Client: The target is a MarR family DNA-binding transcriptional regulator from Nocardia.

Target sequence: MNEVEHIERAMIGIRRRQTRRALSPDTPTGQVFDVLDVIEAHQDPTVSTVAAALAVDQPRASKLVAAAVADGSVRRVADQTDGRRSLLELTDRGTDILAAAHRRRQSAFDRAMSGWTPTERTEFARLLTRFVDALD

Starting minibinder: DIEEIYREFEELFANRDKYPPRYTKYRIRRALHYLLARAAKNARDPEYIRVANELFDIALELARRYDPRLAERVVRVRERYLARVEEALRAQ

Folding the sequences together gives this model.
């Protein structure tokens, strides 16, 4: 099996593991977390931003955002430059939820690299990031 | 923990040539959300505000190298941050 096939199989394994983490008792429901993740990653996010990022229609995105607002993790704020639209903002609770998720994932990655040299860790991070950037 | 984020940004800046711009921009966006969400909560902690201002400085320098629109957002978020600090200091 060549190195490209090895990479393909490894990526499948990573995807399966991420799905199991989404179902963890210490992880919020996938719907709320997905909204928070989109908001964290975008400039001036709106409901339309969420719709595009999650590949759902506008009514579905609106319901997801409303659920995140009801959970206390997101709030709507008026766009000071365009009063006709609302921007989405993370609350303290929202940023804490995401920070906890980031720490949990990074701890799992750190454990997976237990025993690696500093050079191996650095090169893996560099090469993986370059590979992902090339995919789109 | 703002001190940890600050140290991460110092490292990010010192080694900026080793990080893809996409990663650096993502880290800037995360920090902006973190800072804005906690502005009122930490308004009476001068050391927190000092570190936050240094974070904004580094974030702006990095954003200017890669993405003018992100740099404009850093400026806008900093203004909102300071406004929230002032508002919180007036509220009893």
């Amino acid at each position: 099996m060549n190195e490209v096939e090895h990479i393909e199989r490894a990526m499948i394994g990573i995807r399966r593991r991420q799905t199991r983490r989404a179902l963890s008792p210490d992880t919020p429901t996938g719907q709320v977390f997905d909204v928070l993740d989109v908001i964290e990653a975008h400039q001036d996010p709106t409901v339309s931003t969420v719709a595009a990022a999650l590949a759902v229609d506008q009514p579905r995105a609106s319901k997801l955002v409303a659920a995140a607002v009801a959970d206390g993790s997101v709030r709507r704020v008026a766009d000071q430059t365009d009063g006709r639209r609302s921007l989405l903002e993370l609350t303290d609770r929202g940023t804490d939820i995401l920070a906890a998720a980031h720490r949990r994932r990074q701890s799992a990655f750190d454990r997976a690299m237990s025993g690696w040299t500093p050079t191996e860790r650095t090169e893996f991070a560099r090469l993986l990031t370059r590979f992902v950037d090339a995919l789109d | 923990d703002i001190e940890e984020i600050y140290r991460e940004f110092e490292e990010l800046f010192a080694n900026r040539d080793k990080y893809p711009p996409r990663y650096t921009k993502y880290r800037i966006r995360r920090a902006l959300h973190y800072l804005l969400a906690r502005a009122a909560k930490n308004a009476r902690d001068p050391e927190y505000i000092r570190v936050a201002n240094e974070l904004f400085d580094i974030a702006l320098e990095l954003a200017r190298r890669y993405d003018p629109r992100l740099a404009e957002r850093v400026v806008r978020v900093r203004e909102r941050y300071l406004a929230r600090v002032e508002e919180a200091l007036r509220a009893q």

Consultant: All structures and outcomes here are computed, not measured.

Client: Do the binder mutations Arg38 to Lys and Arg69 to Ser increase predicted binding, decrease it, or leave it unchanged?

Consultant: They increase it. Lys38 keeps the salt bridge to target Asp96 and adds one to Asp92, while packing replaces a hydrogen bond to Thr95. Ser69 hydrogen-bonds to target Gln43, which the arginine only grazed. Either mutation could be responsible, and both carry forward.

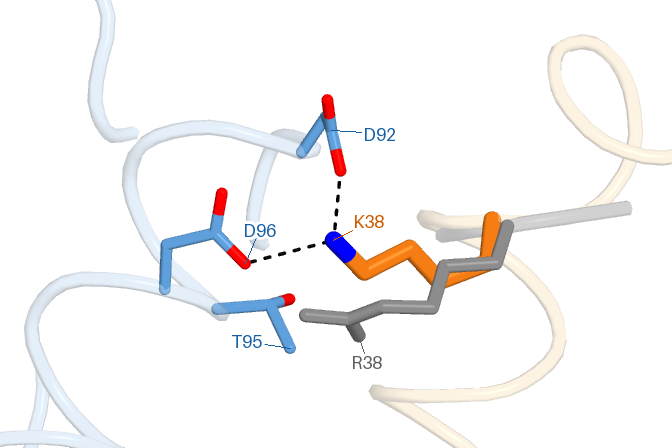
Arg38 to Lys, with the old side chain gray, the new one orange, and target Asp92, Thr95 and Asp96 blue. The close-ups each come from a single predicted structure, whose polar contacts are dashed; the description keeps to bonds found in a majority of the models.

Client: Does binding survive Arg30 to Asn and Leu70 to Ile intact?

Consultant: No, it is predicted to weaken greatly, with no reliable pose. Arg30 lay against target Glu40 and His102, pairing with the glutamate's charge, while Leu70 only brushed target Gln43. Short, neutral asparagine is the likelier cause.

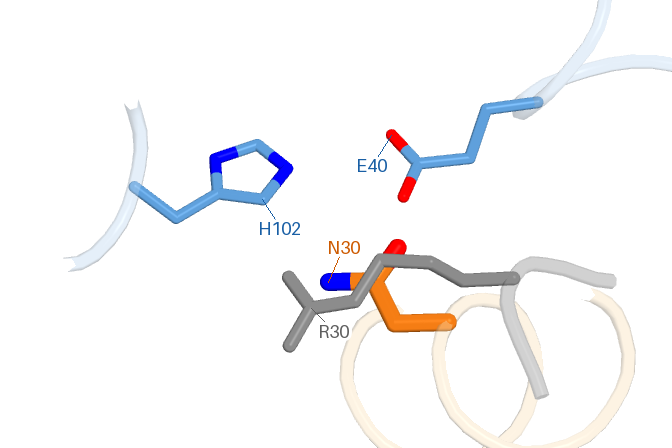
Arg30 to Asn, with target Glu40 and His102.

Client: Sort Lys38 to Arg with Ser69 to Lys: stronger binder, weaker binder, or no change?

Consultant: A weaker binder, by prediction. Arg38 regains its hydrogen bond to target Thr95 but loses the Asp92 salt bridge, and Lys69 gives up serine's hydrogen bond to target Gln43. Either loss could matter, so Lys38 and Ser69 stay.

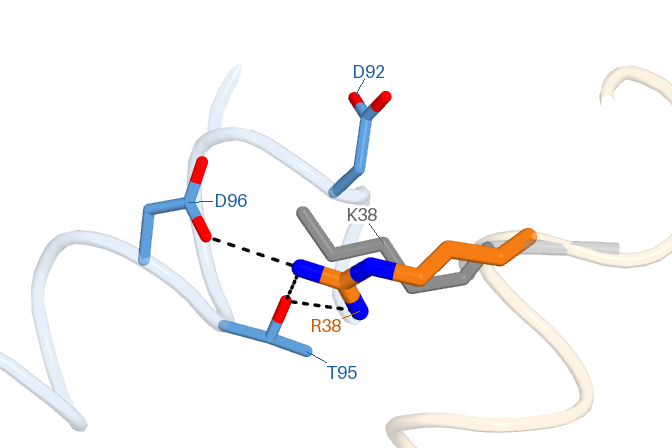
Lys38 to Arg, with target Asp92, Thr95 and Asp96.

Client: Compared with the best design so far, do Arg22 to Gln, Lys38 to Tyr and Arg84 to Met improve binding?

Consultant: No, predicted binding declines sharply, and the binder cannot be placed confidently. The old residues formed salt bridges with the target: Arg22 to Asp133, Lys38 to Asp92 and Asp96, and Arg84 to Glu89. Three neutral replacements probably leave too little charge facing those acids.

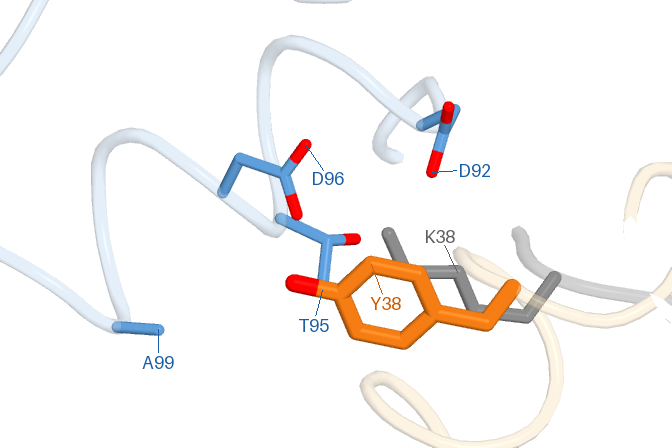
Lys38 to Tyr, laid onto the earlier pose, with target Asp92, Thr95, Asp96 and Ala99.

Client: How would you classify the effect of His33 to Asn, Ala37 to Gly and Lys38 to Arg?

Consultant: Predicted binding is greatly decreased, with no dependable pose. His33 hydrogen-bonded to the target backbone at Ile39 and His42 and nestled among Ile39, Glu40, Pro45 and Leu90. Asparagine may not reproduce that fit. Glycine could also loosen the binder's second helix, and Arg38 has already appeared in a poorer variant.

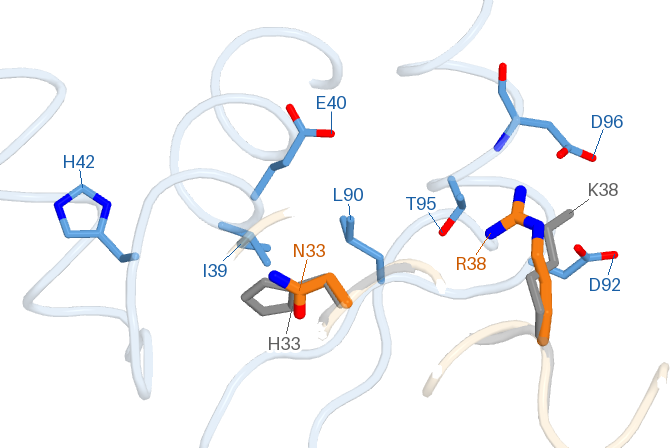
His33 to Asn and Lys38 to Arg, laid onto the earlier pose, with target Ile39, Glu40, His42, Leu90, Asp92 and Asp96.

Client: Is binding intact after His33 to Asp and Leu36 to Phe?

Consultant: No, modelled binding weakens greatly, and no convincing complex forms. Aspartate puts a negative charge where histidine met target Glu40, which may repel it. Leu36 hardly reached target Glu89, though a bulkier ring there could also contribute.

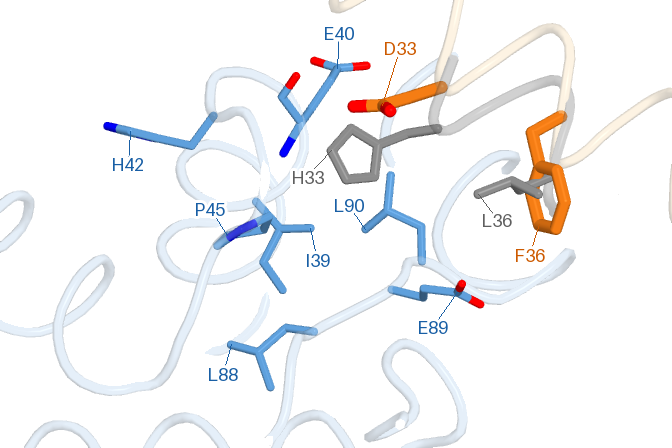
His33 to Asp and Leu36 to Phe, laid onto the earlier pose, with target Ile39, Glu40, His42, Glu89 and Leu90.

Client: Do Arg30 to Ile, Tyr34 to Phe and Leu36 to Asn make a stronger binder, a weaker one, or no change?

Consultant: A much weaker one in the prediction, without a trustworthy pose. Isoleucine cannot replace Arg30's salt bridge to target Glu40, which again suggests that arginine matters. However, Tyr34, which rested on target Thr95, also loses its hydroxyl, and asparagine suits a helix less well than leucine.

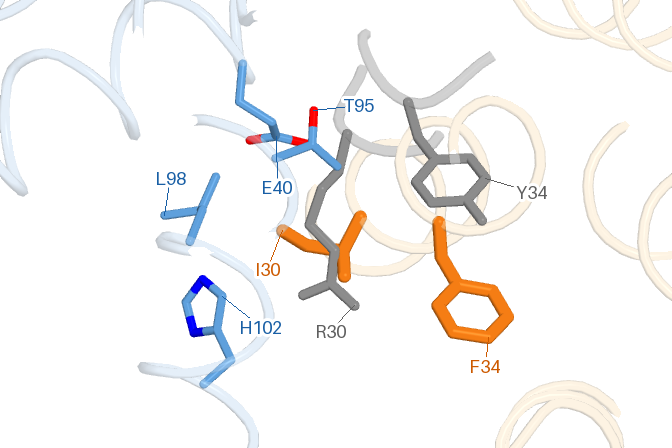
Arg30 to Ile and Tyr34 to Phe, with target Glu40, Thr95, Leu98 and His102.

Client: Against the best design so far, do Asn42 to Tyr, Arg73 to Trp and Tyr81 to Arg improve binding?

Consultant: Yes, predicted binding improves greatly. Tyr81 had no steady contact, whereas Arg81 forms a salt bridge with target Glu89 and a hydrogen bond to the Leu90 backbone, despite the target's positive Arg75 nearby. Trp73 keeps the packing against target Gln43 and trades a salt bridge to Asp44 for a hydrogen bond, roles that suit a broad ring with an NH group. Binder position 42 has no lasting contact either way.

The pose also shifts. Binder Tyr19 gains contact with target Arg126 and Thr129, and binder Tyr23 with Thr129, while the binder loses Arg30's salt bridge and some His33 packing. No mutation can take sole credit, and all three carry forward.

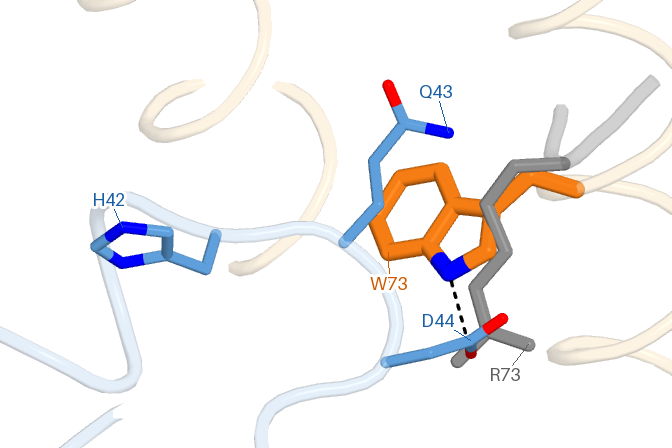
Arg73 to Trp, with target His42, Gln43 and Asp44.

Client: Is binding increased, decreased or unchanged by Phe13 to Tyr and Lys18 to Ala?

Consultant: About unchanged, by prediction. Position 13 has no steady contact before or after. Alanine loses most of Lys18's packing against target Arg126, so that contact between like charges seems dispensable. Neither mutation is kept.

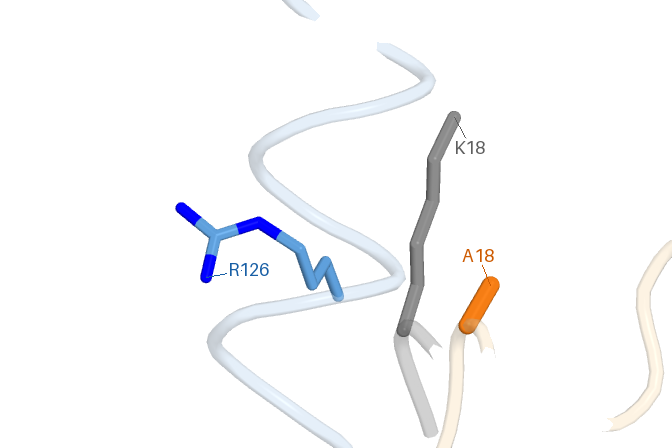
Lys18 to Ala, with target Arg126.

Client: Does binding come through Arg44 to Asn and Arg84 to Asp intact?

Consultant: No, it is expected to weaken greatly. Both arginines sat near target Arg75, so removing their charge might look helpful. But Arg44 also paired with target Asp92, and Arg84 leaned against Arg75 itself. Neither shorter replacement holds a contact, and those losses may outweigh any relief from repulsion.

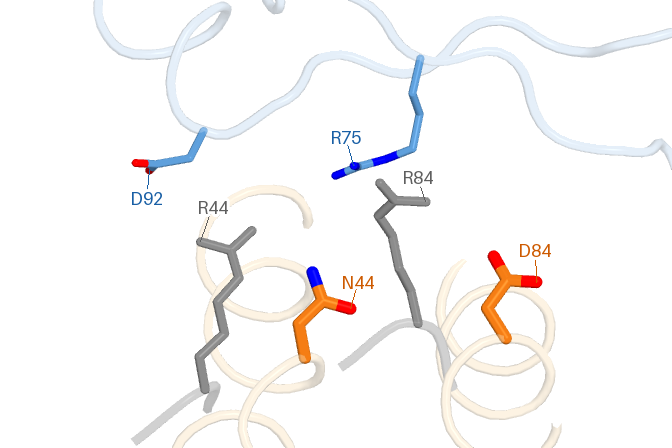
Arg84 to Asp and Arg44 to Asn, with target Arg75 and Asp92.

Client: Which bin takes Pro20 to Ala, Arg22 to Asp and Tyr23 to Gln: stronger, weaker, or no change?

Consultant: Much weaker predicted binding. Arg22 held target Asp133 through a salt bridge and a backbone hydrogen bond, and the negative Asp22 makes neither. Binder positions 20 and 23 also stop packing against target Thr129. The charge reversal is a plausible cause, but it is not isolated.

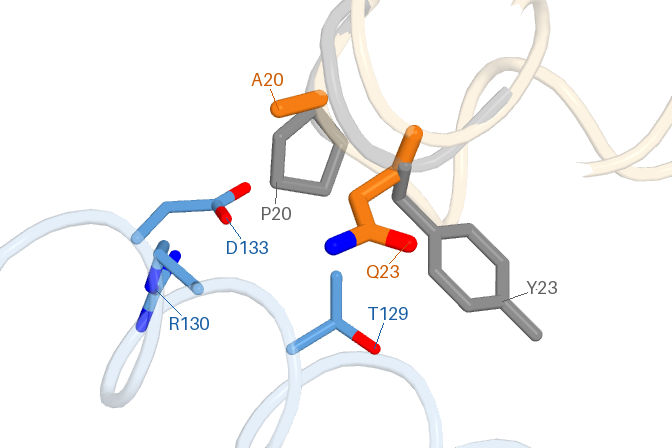
Pro20 to Ala and Tyr23 to Gln, with target Thr129, Arg130 and Asp133.

Client: Does the variant with Arg30 to Glu and Leu70 to Ala improve on the best design so far?

Consultant: No, computed binding declines steeply, leaving the pose uncertain. Arg30 hydrogen-bonded to target His102 and lay against Glu40, which would probably repel a glutamate. Every Arg30 replacement so far fares badly, though always alongside other mutations. Here, alanine also removes the leucine that rested on target Gln43.

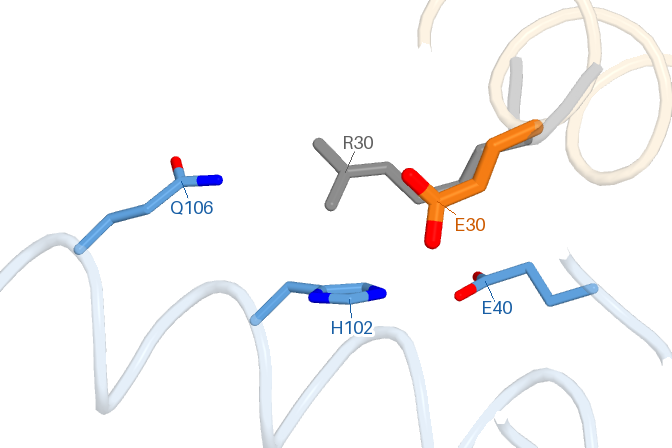
Arg30 to Glu, laid onto the earlier pose, with target Glu40, His102 and Gln106.

Client: Classify binding after Ile5 to Leu, Arg44 to Gly and Glu61 to Ala.

Consultant: Greatly decreased, in the prediction. Positions 5 and 61 make no steady target contact, while Gly44 loses the salt bridge to target Asp92. As in the Asn44 variant, binder Arg76 also loses its backbone hydrogen bond to target Gln80. This points toward Arg44, although effects on the binder's fold remain possible.

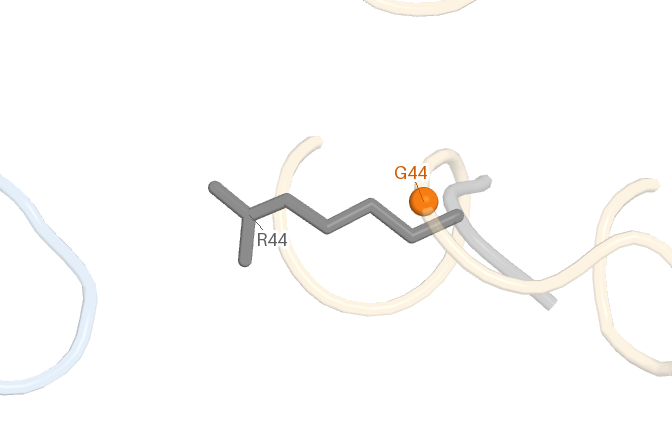
Arg44 to Gly, with the old binder laid onto the new pose and no target residue close enough to draw.

Client: Does binding stay intact with Arg22 to Lys, Arg80 to Lys and Arg81 to Glu?

Consultant: No, predicted binding weakens greatly. Both lysines keep salt bridges, though Lys22 loses a hydrogen bond to the target's Asp133 backbone and Lys80 loses packing against target Val77. Glu81 now faces target Glu89 with a like charge, making it the leading suspect. Binder His33 also loses its hydrogen bonds to the target backbone.

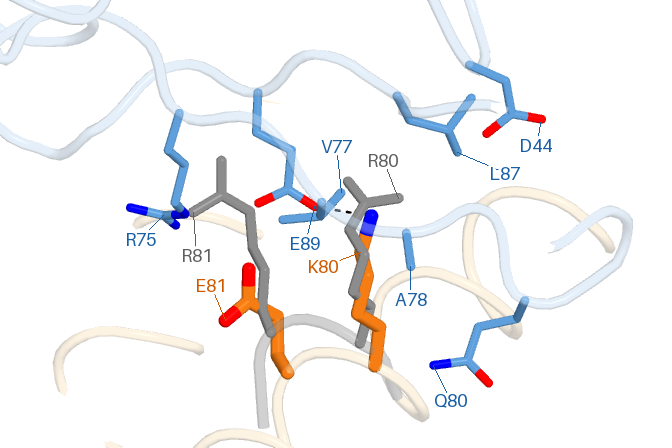
Arg80 to Lys and Arg81 to Glu, with target Arg75, Val77 and Glu89 among the residues drawn.

Client: Sort Tyr19 to Thr with Arg81 to His: stronger, weaker, or no change?

Consultant: A far weaker binder is predicted, with no reliable placement. Tyr19 spanned target Ala125, Arg126 and Thr129, a patch threonine is probably too small to cover. Histidine, shorter and mostly neutral, is unlikely to replace Arg81's salt bridge to target Glu89.

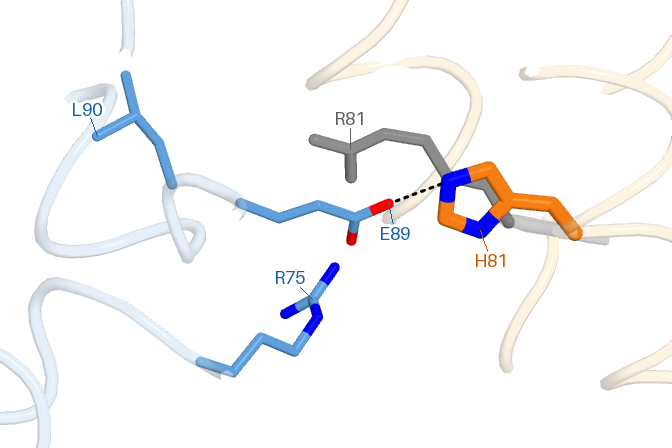
Arg81 to His, with target Arg75, Glu89 and Leu90.

Client: Compared with the best design so far, do Lys38 to Asn, Arg44 to Met and Arg80 to Leu improve binding?

Consultant: No, modelled binding declines sharply, and no credible pose emerges. These residues paired with target Asp96, Asp92 and Glu89, respectively. Losing three charges opposite those acids probably explains it, though their shares cannot be separated.

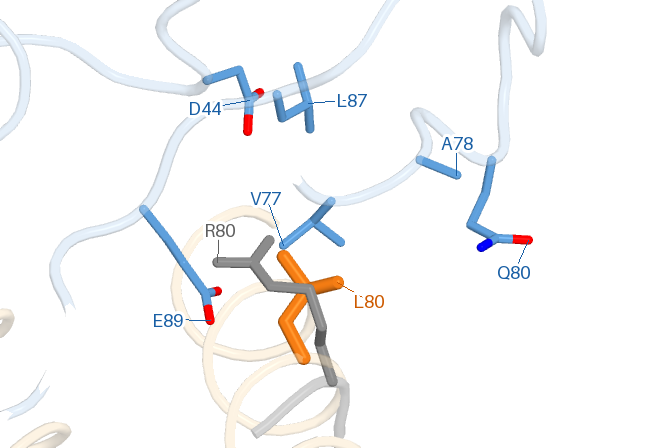
Arg80 to Leu, laid onto the earlier pose, with target Val77, Leu87 and Glu89 among the residues drawn.

Client: Which design is best overall?

Consultant: The one carrying Arg38 to Lys, Asn42 to Tyr, Arg69 to Ser, Arg73 to Trp and Tyr81 to Arg. It is predicted to bind far better than the start, with a confidently modelled interface.

Final sequence: DIEEIYREFEELFANRDKYPPRYTKYRIRRALHYLLAKAAKYARDPEYIRVANELFDIALELARRYDPSLAEWVVRVRERRLARVEEALRAQ

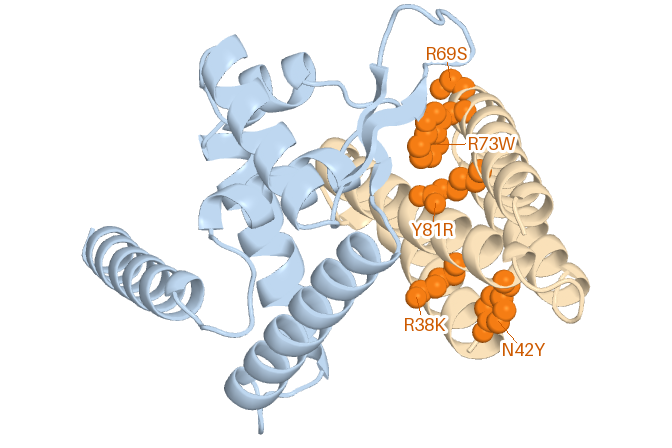
The final complex, with the target pale blue, the binder pale orange, and side chains that differ from the start as orange spheres.

Client: What does this target want from a binder?

Consultant: The predictions favor long, positive side chains facing its acids: binder Arg22 at target Asp133, Lys38 at Asp96, Arg44 at Asp92, and Arg80 and Arg81 at Glu89. They also favor residues that both pack and hydrogen-bond: binder Arg30 at target Glu40 and His102, His33 at Glu40 and the neighboring backbone, and Trp73 at Gln43 and Asp44. The rings of binder Tyr19, Pro20 and Tyr23 cover the patch around target Thr129, while binder Lys18 appears replaceable.

Avoid acids at binder positions 22, 30, 33 and 81, neutralizing the salt-bridging residues, and removing arginines merely because target Arg75 is close. Since every variant combines mutations, these preferences for individual positions remain inferences.